The target was an ACT domain-containing protein from Pseudonocardiaceae, with the sequence: MSLDVGSASYHIRSARPSFPARRRIATYFTGGVDGLLALSAALRQGGYRVQDLSVDVRDGVTEGSMVCTVLISDGGVEPLLDHLRALPPVVSSELL

The starting antibody Fv, numbered sequentially along each chain, was: VH: QVQLVQSGAEVKKPGASVKVSCKGSGYTFRNYDIHWVRQAPGQRLEWIGEIPWGDLNAKYNQKFKGRVTLTVDISASTAYMELSSLRSEDTAVYYCARPRDDSGADQFGIWGQGTLVTVSS VL: DVVMTQSPLSLPVTPGEPASISCRSSQSVDFEGEYTTLNWYLQKPGQSPQLLIYGASYRDSGVPDRFSGSGSGTDFTLKISRVEAEDVGVYYCMQDLDEPFTFGQGTKVEIK

The two are predicted to dock like this:
Amino acid sequence: MSLDVGSASYHIRSARPSFPARRRIATYFTGGVDGLLALSAALRQGGYRVQDLSVDVRDGVTEGSMVCTVLISDGGVEPLLDHLRALPPVVSSELL
Amino acid sequence: QVQLVQSGAEVKKPGASVKVSCKGSGYTFRNYDIHWVRQAPGQRLEWIGEIPWGDLNAKYNQKFKGRVTLTVDISASTAYMELSSLRSEDTAVYYCARPRDDSGADQFGIWGQGTLVTVSS
Amino acid sequence: DVVMTQSPLSLPVTPGEPASISCRSSQSVDFEGEYTTLNWYLQKPGQSPQLLIYGASYRDSGVPDRFSGSGSGTDFTLKISRVEAEDVGVYYCMQDLDEPFTFGQGTKVEIK
């Protein structure tokens, strides 16, 4: 049995598997539509189950943003973030 | 301790709107999605939609085709469901529900007591 | 929409005897071949639903061990090893893989 630590309260975690959850990822990127295409291609190539996608890209604005909701296991979150962060146009990518 | 308490029963005429409230207590309200589920008399449970963490961008069962609006007031720890253009088929008990934990999985561990909405002419 | 089909729809039982409820989904509710997104709820007369089983086979906190769940893919079973009077009500399976989340028709368990 393990204890999760991160706040003033603790949850005792059982040995049960982590279930997939709907997680929101915010990614900030440059390159406008070309940056967006790179992000989209990475999500498709990785086979991530994207449930919704919200994008803010504006002409004349250097940095755009994408918020996506993915169905993903706990173990899949860091690989996804690492994949997105490795893309050249990506400024940052974080779990919401 | 952990509770969802809903507003009281409503009687409405066809074409009207209804807004049901769901107040959470005993937990950190903003850490959990709120789902809405209804049950017409003698029928199965039916998922209406959810309002997820953080950005409060609600998701809806397409069956309700823009007749439902889900909102939340974080400072009041209260979620709302508004259903418009009511029909007699909308007569049902409306429940709010919360996941059993804050993992983001949709295993509804906590339910409100239900709100009967009766639509009759 | 994923269609959830329960059988039987009515299940009269004698106290102390076992009960078994079947749920089938119109498509697999497994995620990545490992996780099963199938839940069971009990709605006792006049009450809100309560979660019994999540992930096909995991009991929620406080649920007696006479309740057990099994299955994967499209076929699932809820078993009650010895039915007690407080177990009467309508049992629903639910999938939470694909939106809209969908419930079975319900199985009404009654004491004979």

Nothing was measured in the laboratory: all structures were predicted, and each outcome was judged by a computed score.

The heavy-chain swap G104V was expected to hurt. This CDR-H3 glycine had grazed target A21 and R22, and with valine the antibody could no longer be placed reliably. The loop may have needed the small size or backbone freedom of glycine. The starting design remained the parent, the best design so far and the basis for the next comparison.

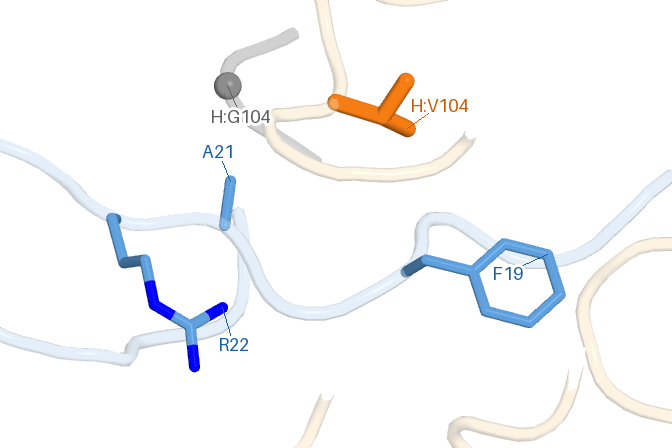
Heavy-chain G104V laid onto the parent's pose near target F19, A21 and R22, with the old side chain gray, the new one orange and target residues blue. Here and below, any dashes link polar atoms that lie close in one sampled model; the discussion ignores those that don't recur across predictions.

A variant combining light-chain E32S, G55W and D98Q was inferior by the score. It gave no dependable pose. In the parent, light-chain D98 had formed a salt bridge with target R49, G55 had lain beside target F19, and E32 had lacked a steady partner. Lost negative charge or crowding by tryptophan could each have been responsible.

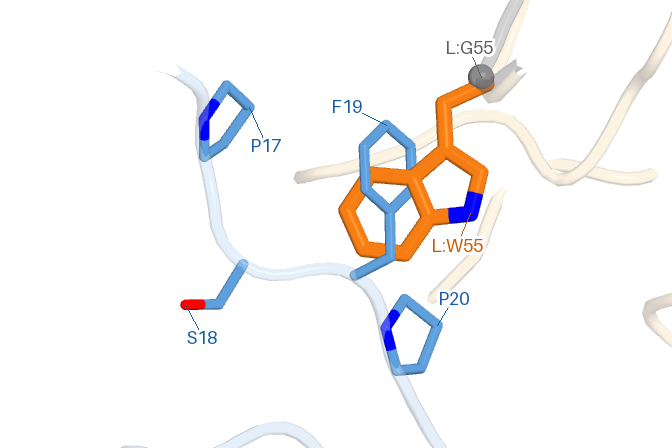
Light-chain G55W laid onto the parent's pose, beside target P17, S18, F19 and P20.

Heavy-chain R100Y with light-chain L97W and D98R was also expected to hurt, and the binding mode was again unresolved. Although tyrosine removed a positive charge near target R16, light-chain D98R put another where the partner of target R49 had been. Light-chain L97 had rested against that same arginine, so both repulsion and excess bulk were plausible causes.

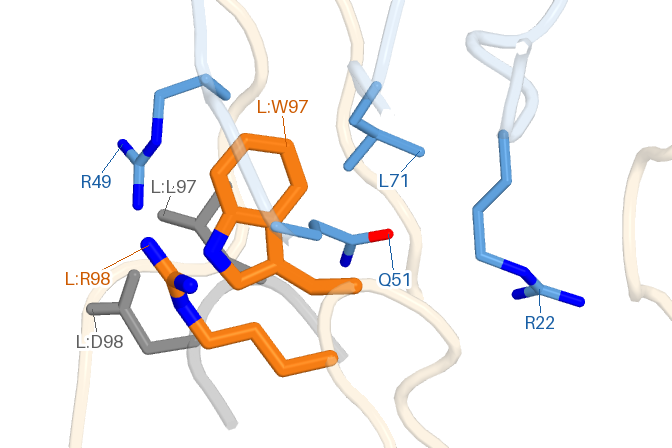
Light-chain L97W and D98R with target R22, R49, Q51 and L71.

Light-chain T37L, tried alone, was superior by the score and became the parent. Threonine had only brushed target P20, whereas leucine packed against target L71, suggesting that a longer, nonpolar side chain suited this hydrophobic spot. Elsewhere, the heavy-chain W53 backbone gained a hydrogen bond to target R24, while heavy-chain D55 lost its salt bridge to that residue.

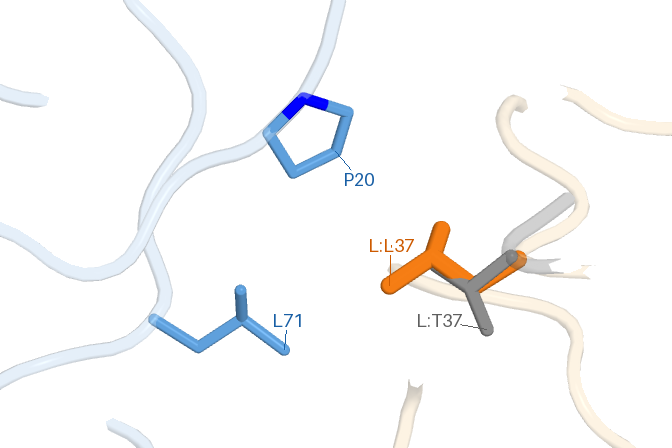
Light-chain T37L with target P20 and L71, the old binder laid onto the new pose.

Pairing heavy-chain D101R with light-chain Y35H left the score about level, and neither swap was kept. The arginine gave a previously idle position a hydrogen bond to the target F19 backbone and a salt bridge to target D74. Histidine covered target F19 and P20 as tyrosine had, and the heavy-chain W53 hydrogen bond disappeared. The added polar contacts thus brought no net advantage.

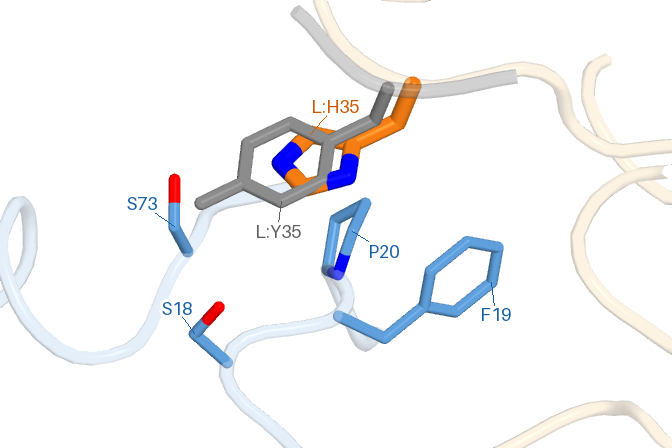
Light-chain Y35H with target S18, F19, P20 and S73.

Heavy-chain G54Q together with light-chain T36D, L37Y and Y58R scored as inferior. The glutamine, tyrosine and arginine made hydrogen bonds to target R24, the P20 backbone and S18, respectively, while the aspartate found no partner. However, the antibody shifted, separating light-chain F31 from target I72 and light-chain Y35 from target P20. The new bonds may not have compensated for this disturbed CDR-L1 packing.

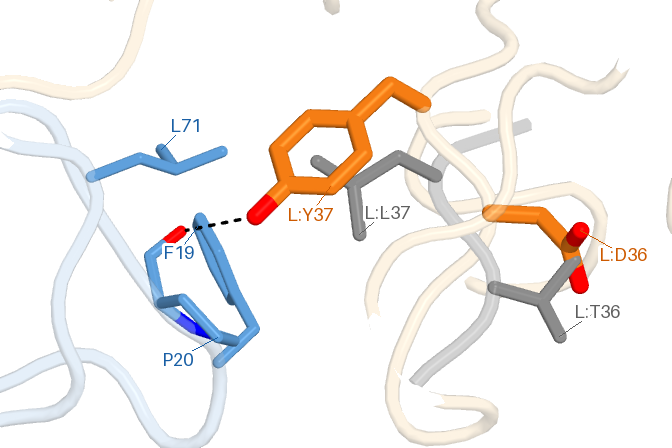
Light-chain L37Y and T36D with target F19, P20 and L71.

The light-chain swaps T36L, G55Y and D98Y were jointly expected to hurt. Light-chain Y55 packed against target F19 and P20, but L36 made no steady contact and the pose moved. Light-chain Y98 lay against target R49 without the former salt bridge. As before, removing this acid accompanied a poorer result, although its contribution was not isolated.

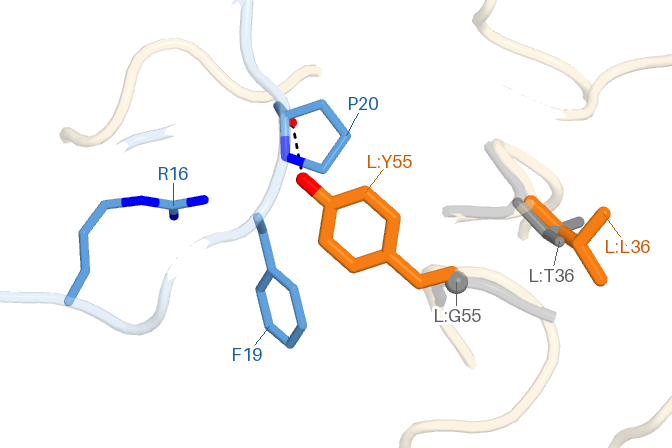
Light-chain G55Y and T36L with target R16, F19 and P20.

Heavy-chain W53R with light-chain E32G and D98E made little difference to the score, so the parent stood. The arginine gave up contacts with target R24 and L96 and sat near the like-charged target R23, while heavy-chain D55 recovered its salt bridge to R24. Glycine removed only a marginal contact with target S73. Light-chain E98 kept its charge but did not bridge to target R49, suggesting that this particular pairing was not indispensable.

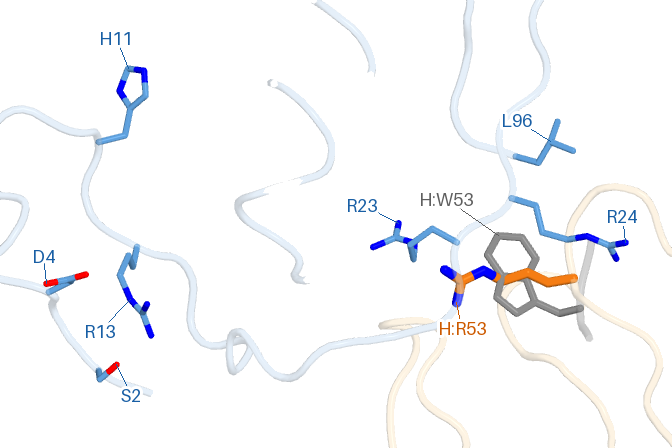
Heavy-chain W53R among target residues including R23, R24 and L96.

The single swap F31S in the light chain was inferior by the score. Phenylalanine had packed against target P20, R49, L71 and I72, whereas serine scarcely reached P20 and L71. The heavy-chain W53 hydrogen bond was also lost. The simplest inference was that this largely nonpolar patch needed a broad hydrophobic side chain to cover it.

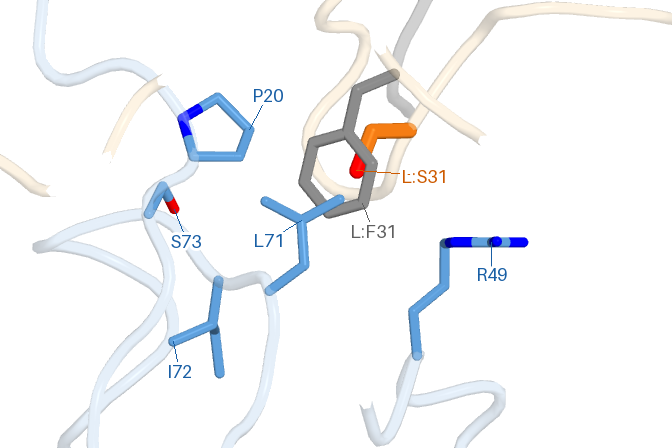
Light-chain F31S with target P20, R49, L71, I72 and S73.

Heavy-chain W53E with light-chain E99Y was expected to help, and both were carried forward. In the parent, light-chain E99 had only skirted target R22 and Q51. Tyrosine packed against both and hydrogen-bonded to R22, and the light-chain L97 backbone gained a bond to Q51. An aromatic ring can lie along an arginine and bury much of its surface. Because heavy-chain E53 made no steady contact, the tyrosine seemed the likelier contributor, but the swaps were not tested separately.

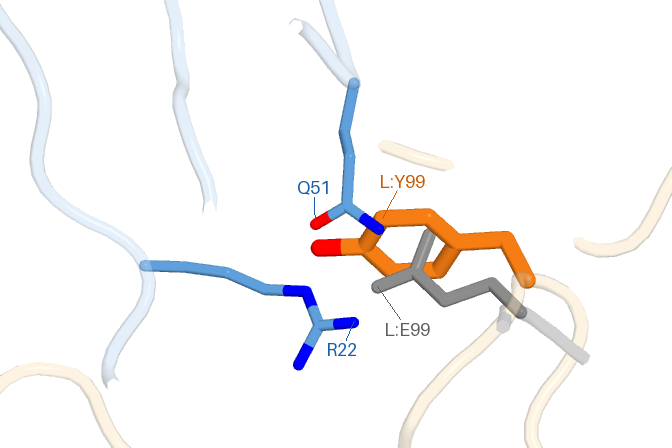
Light-chain E99Y with target R22 and Q51.

The heavy-chain combination D33W, P52F and A105W scored as superior and became the next parent. Heavy-chain W33 exchanged a salt bridge with target R24 for packing against R22, R24 and T69 and a hydrogen bond to the R22 backbone. Phenylalanine kept proline's contact with target R24 and also reached L96, while heavy-chain W105 met target F19. As the pose adjusted, heavy-chain D55 paired with target R24 again and heavy-chain D106 lost its bridge to target R22. Broader aromatic packing appeared to outweigh the lost ion pairs.

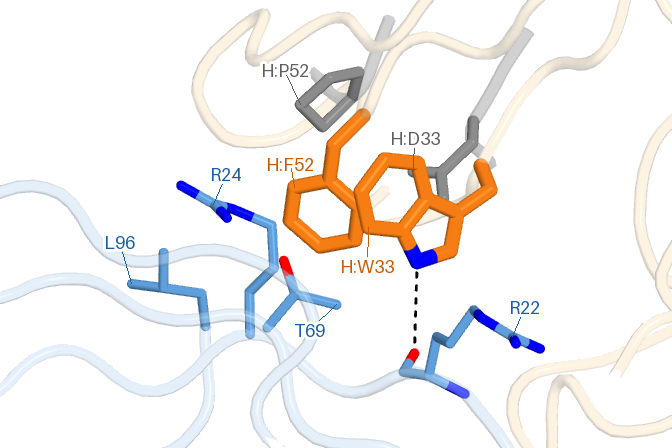
Heavy-chain D33W and P52F with target R22, R24, T69 and L96.

Heavy-chain F52L with light-chain E34S was expected to hurt. Leucine still touched target R24 but fell short of L96, which suggested a need for the larger ring. Light-chain position 34 had no steady contact in either form, although losing an acid near so basic a surface could also have mattered.

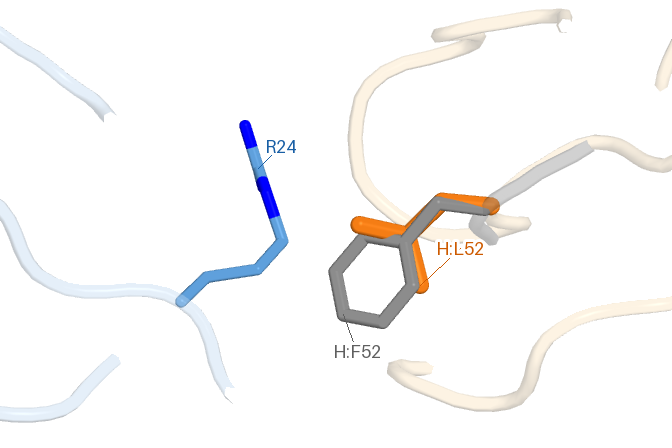
Heavy-chain F52L with target R24, the old binder laid onto the new pose.

A variant bearing heavy-chain N31S and light-chain Y54H was comparable to the parent and was not adopted. Serine loosened the contact with target L96, histidine lost the contact with target F19, and light-chain L97 no longer packed against target R49. The contacts did not explain why these losses were tolerated.

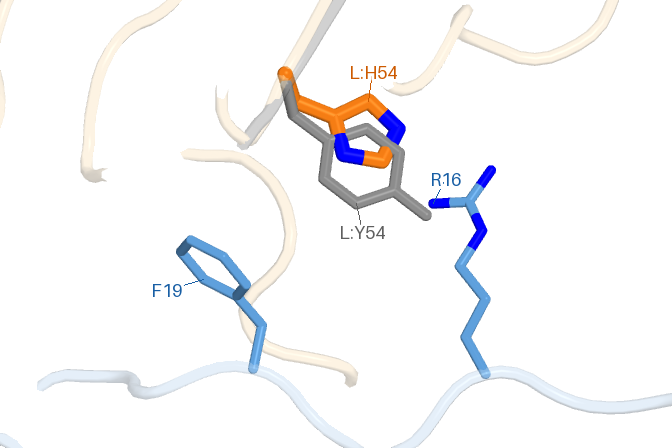
Light-chain Y54H with target R16 and F19.

Heavy-chain W105N with light-chain F31I, T36V and L37F was inferior by the score. Asparagine and valine barely reached target F19. Light-chain I31 retained target L71 but lost P20 and R49, although light-chain F37 picked up P20. Heavy-chain E50 and Q107 gained polar contacts with target R22, while the backbones of light-chain D96 and L97 lost theirs. Redistributing bulk within CDR-L1 may have unsettled the light chain's hold on that arginine.

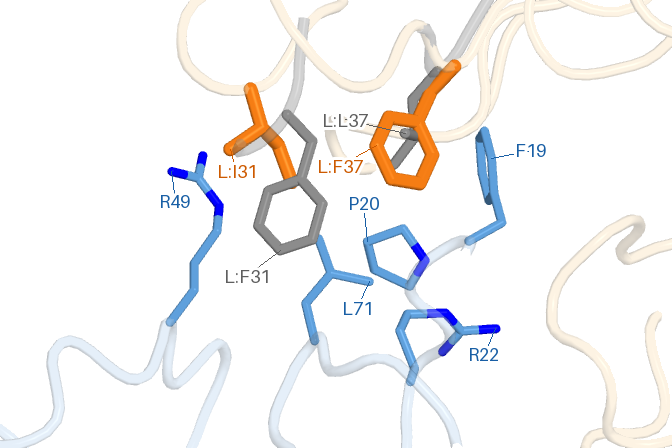
Light-chain L37F and F31I with target F19, P20, R22, R49 and L71.

Heavy-chain N57Y, W105A and Q107I with light-chain Y35R were expected to help, and all were kept. Heavy-chain Y57 preserved asparagine's contact with target R24 and added packing and a hydrogen bond to target D52. Light-chain R35 still covered target F19 and P20 and also bonded to the S18 backbone, as a long side chain with a polar tip can. Alanine gave up packing against target F19, which light-chain Y58 now engaged, and isoleucine had no steady contact. No single swap could be credited.

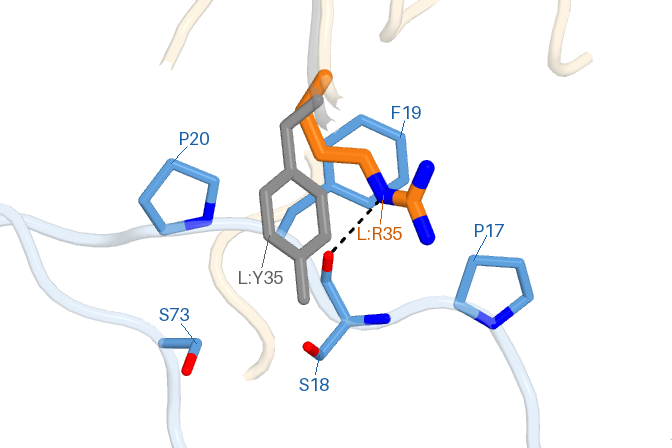
Light-chain Y35R with target P17, S18, F19, P20 and S73.

This variant was the best of the series, far superior to the start by the score and with a confidently predicted interface. It carried heavy-chain D33W, P52F, W53E, N57Y and Q107I and light-chain Y35R, T37L and E99Y, giving the sequence: VH: QVQLVQSGAEVKKPGASVKVSCKGSGYTFRNYWIHWVRQAPGQRLEWIGEIFEGDLYAKYNQKFKGRVTLTVDISASTAYMELSSLRSEDTAVYYCARPRDDSGADIFGIWGQGTLVTVSS VL: DVVMTQSPLSLPVTPGEPASISCRSSQSVDFEGERTLLNWYLQKPGQSPQLLIYGASYRDSGVPDRFSGSGSGTDFTLKISRVEAEDVGVYYCMQDLDYPFTFGQGTKVEIK

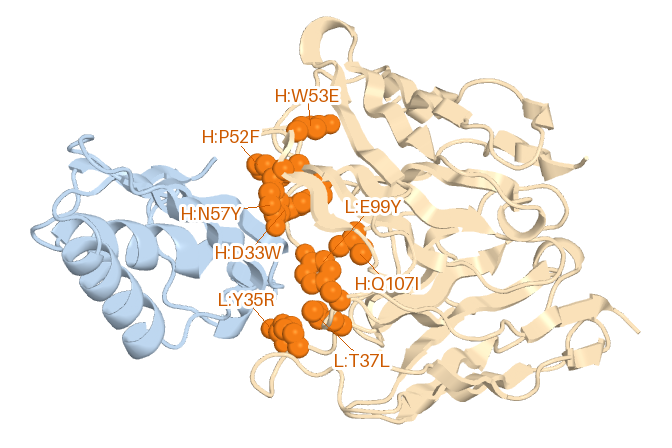
The final complex, with the target pale blue, the binder pale orange and side chains that differ from the start as orange spheres.

Overall, the predictions favored surrounding target R22 and R24 with aromatic side chains: heavy-chain W33, F52 and Y57 and light-chain Y99 and F101. Backbone hydrogen bonds from light-chain D96 and L97 also held R22. Complementary charges accompanied this packing, with heavy-chain D55 facing target R24, heavy-chain K59 facing target D52 and light-chain D98 facing target R49. The target's F19, P20 and L71 patch was best served by phenylalanine at light-chain 31 and leucine at light-chain 37, both supported by single swaps. The predictions argued against valine at heavy-chain 104 and a small polar residue at light-chain 31. Less certainly, because the swaps came in groups, they disfavored shrinking heavy-chain F52, removing the acid at light-chain 98, and placing aromatic rings at light-chain 37 or 55.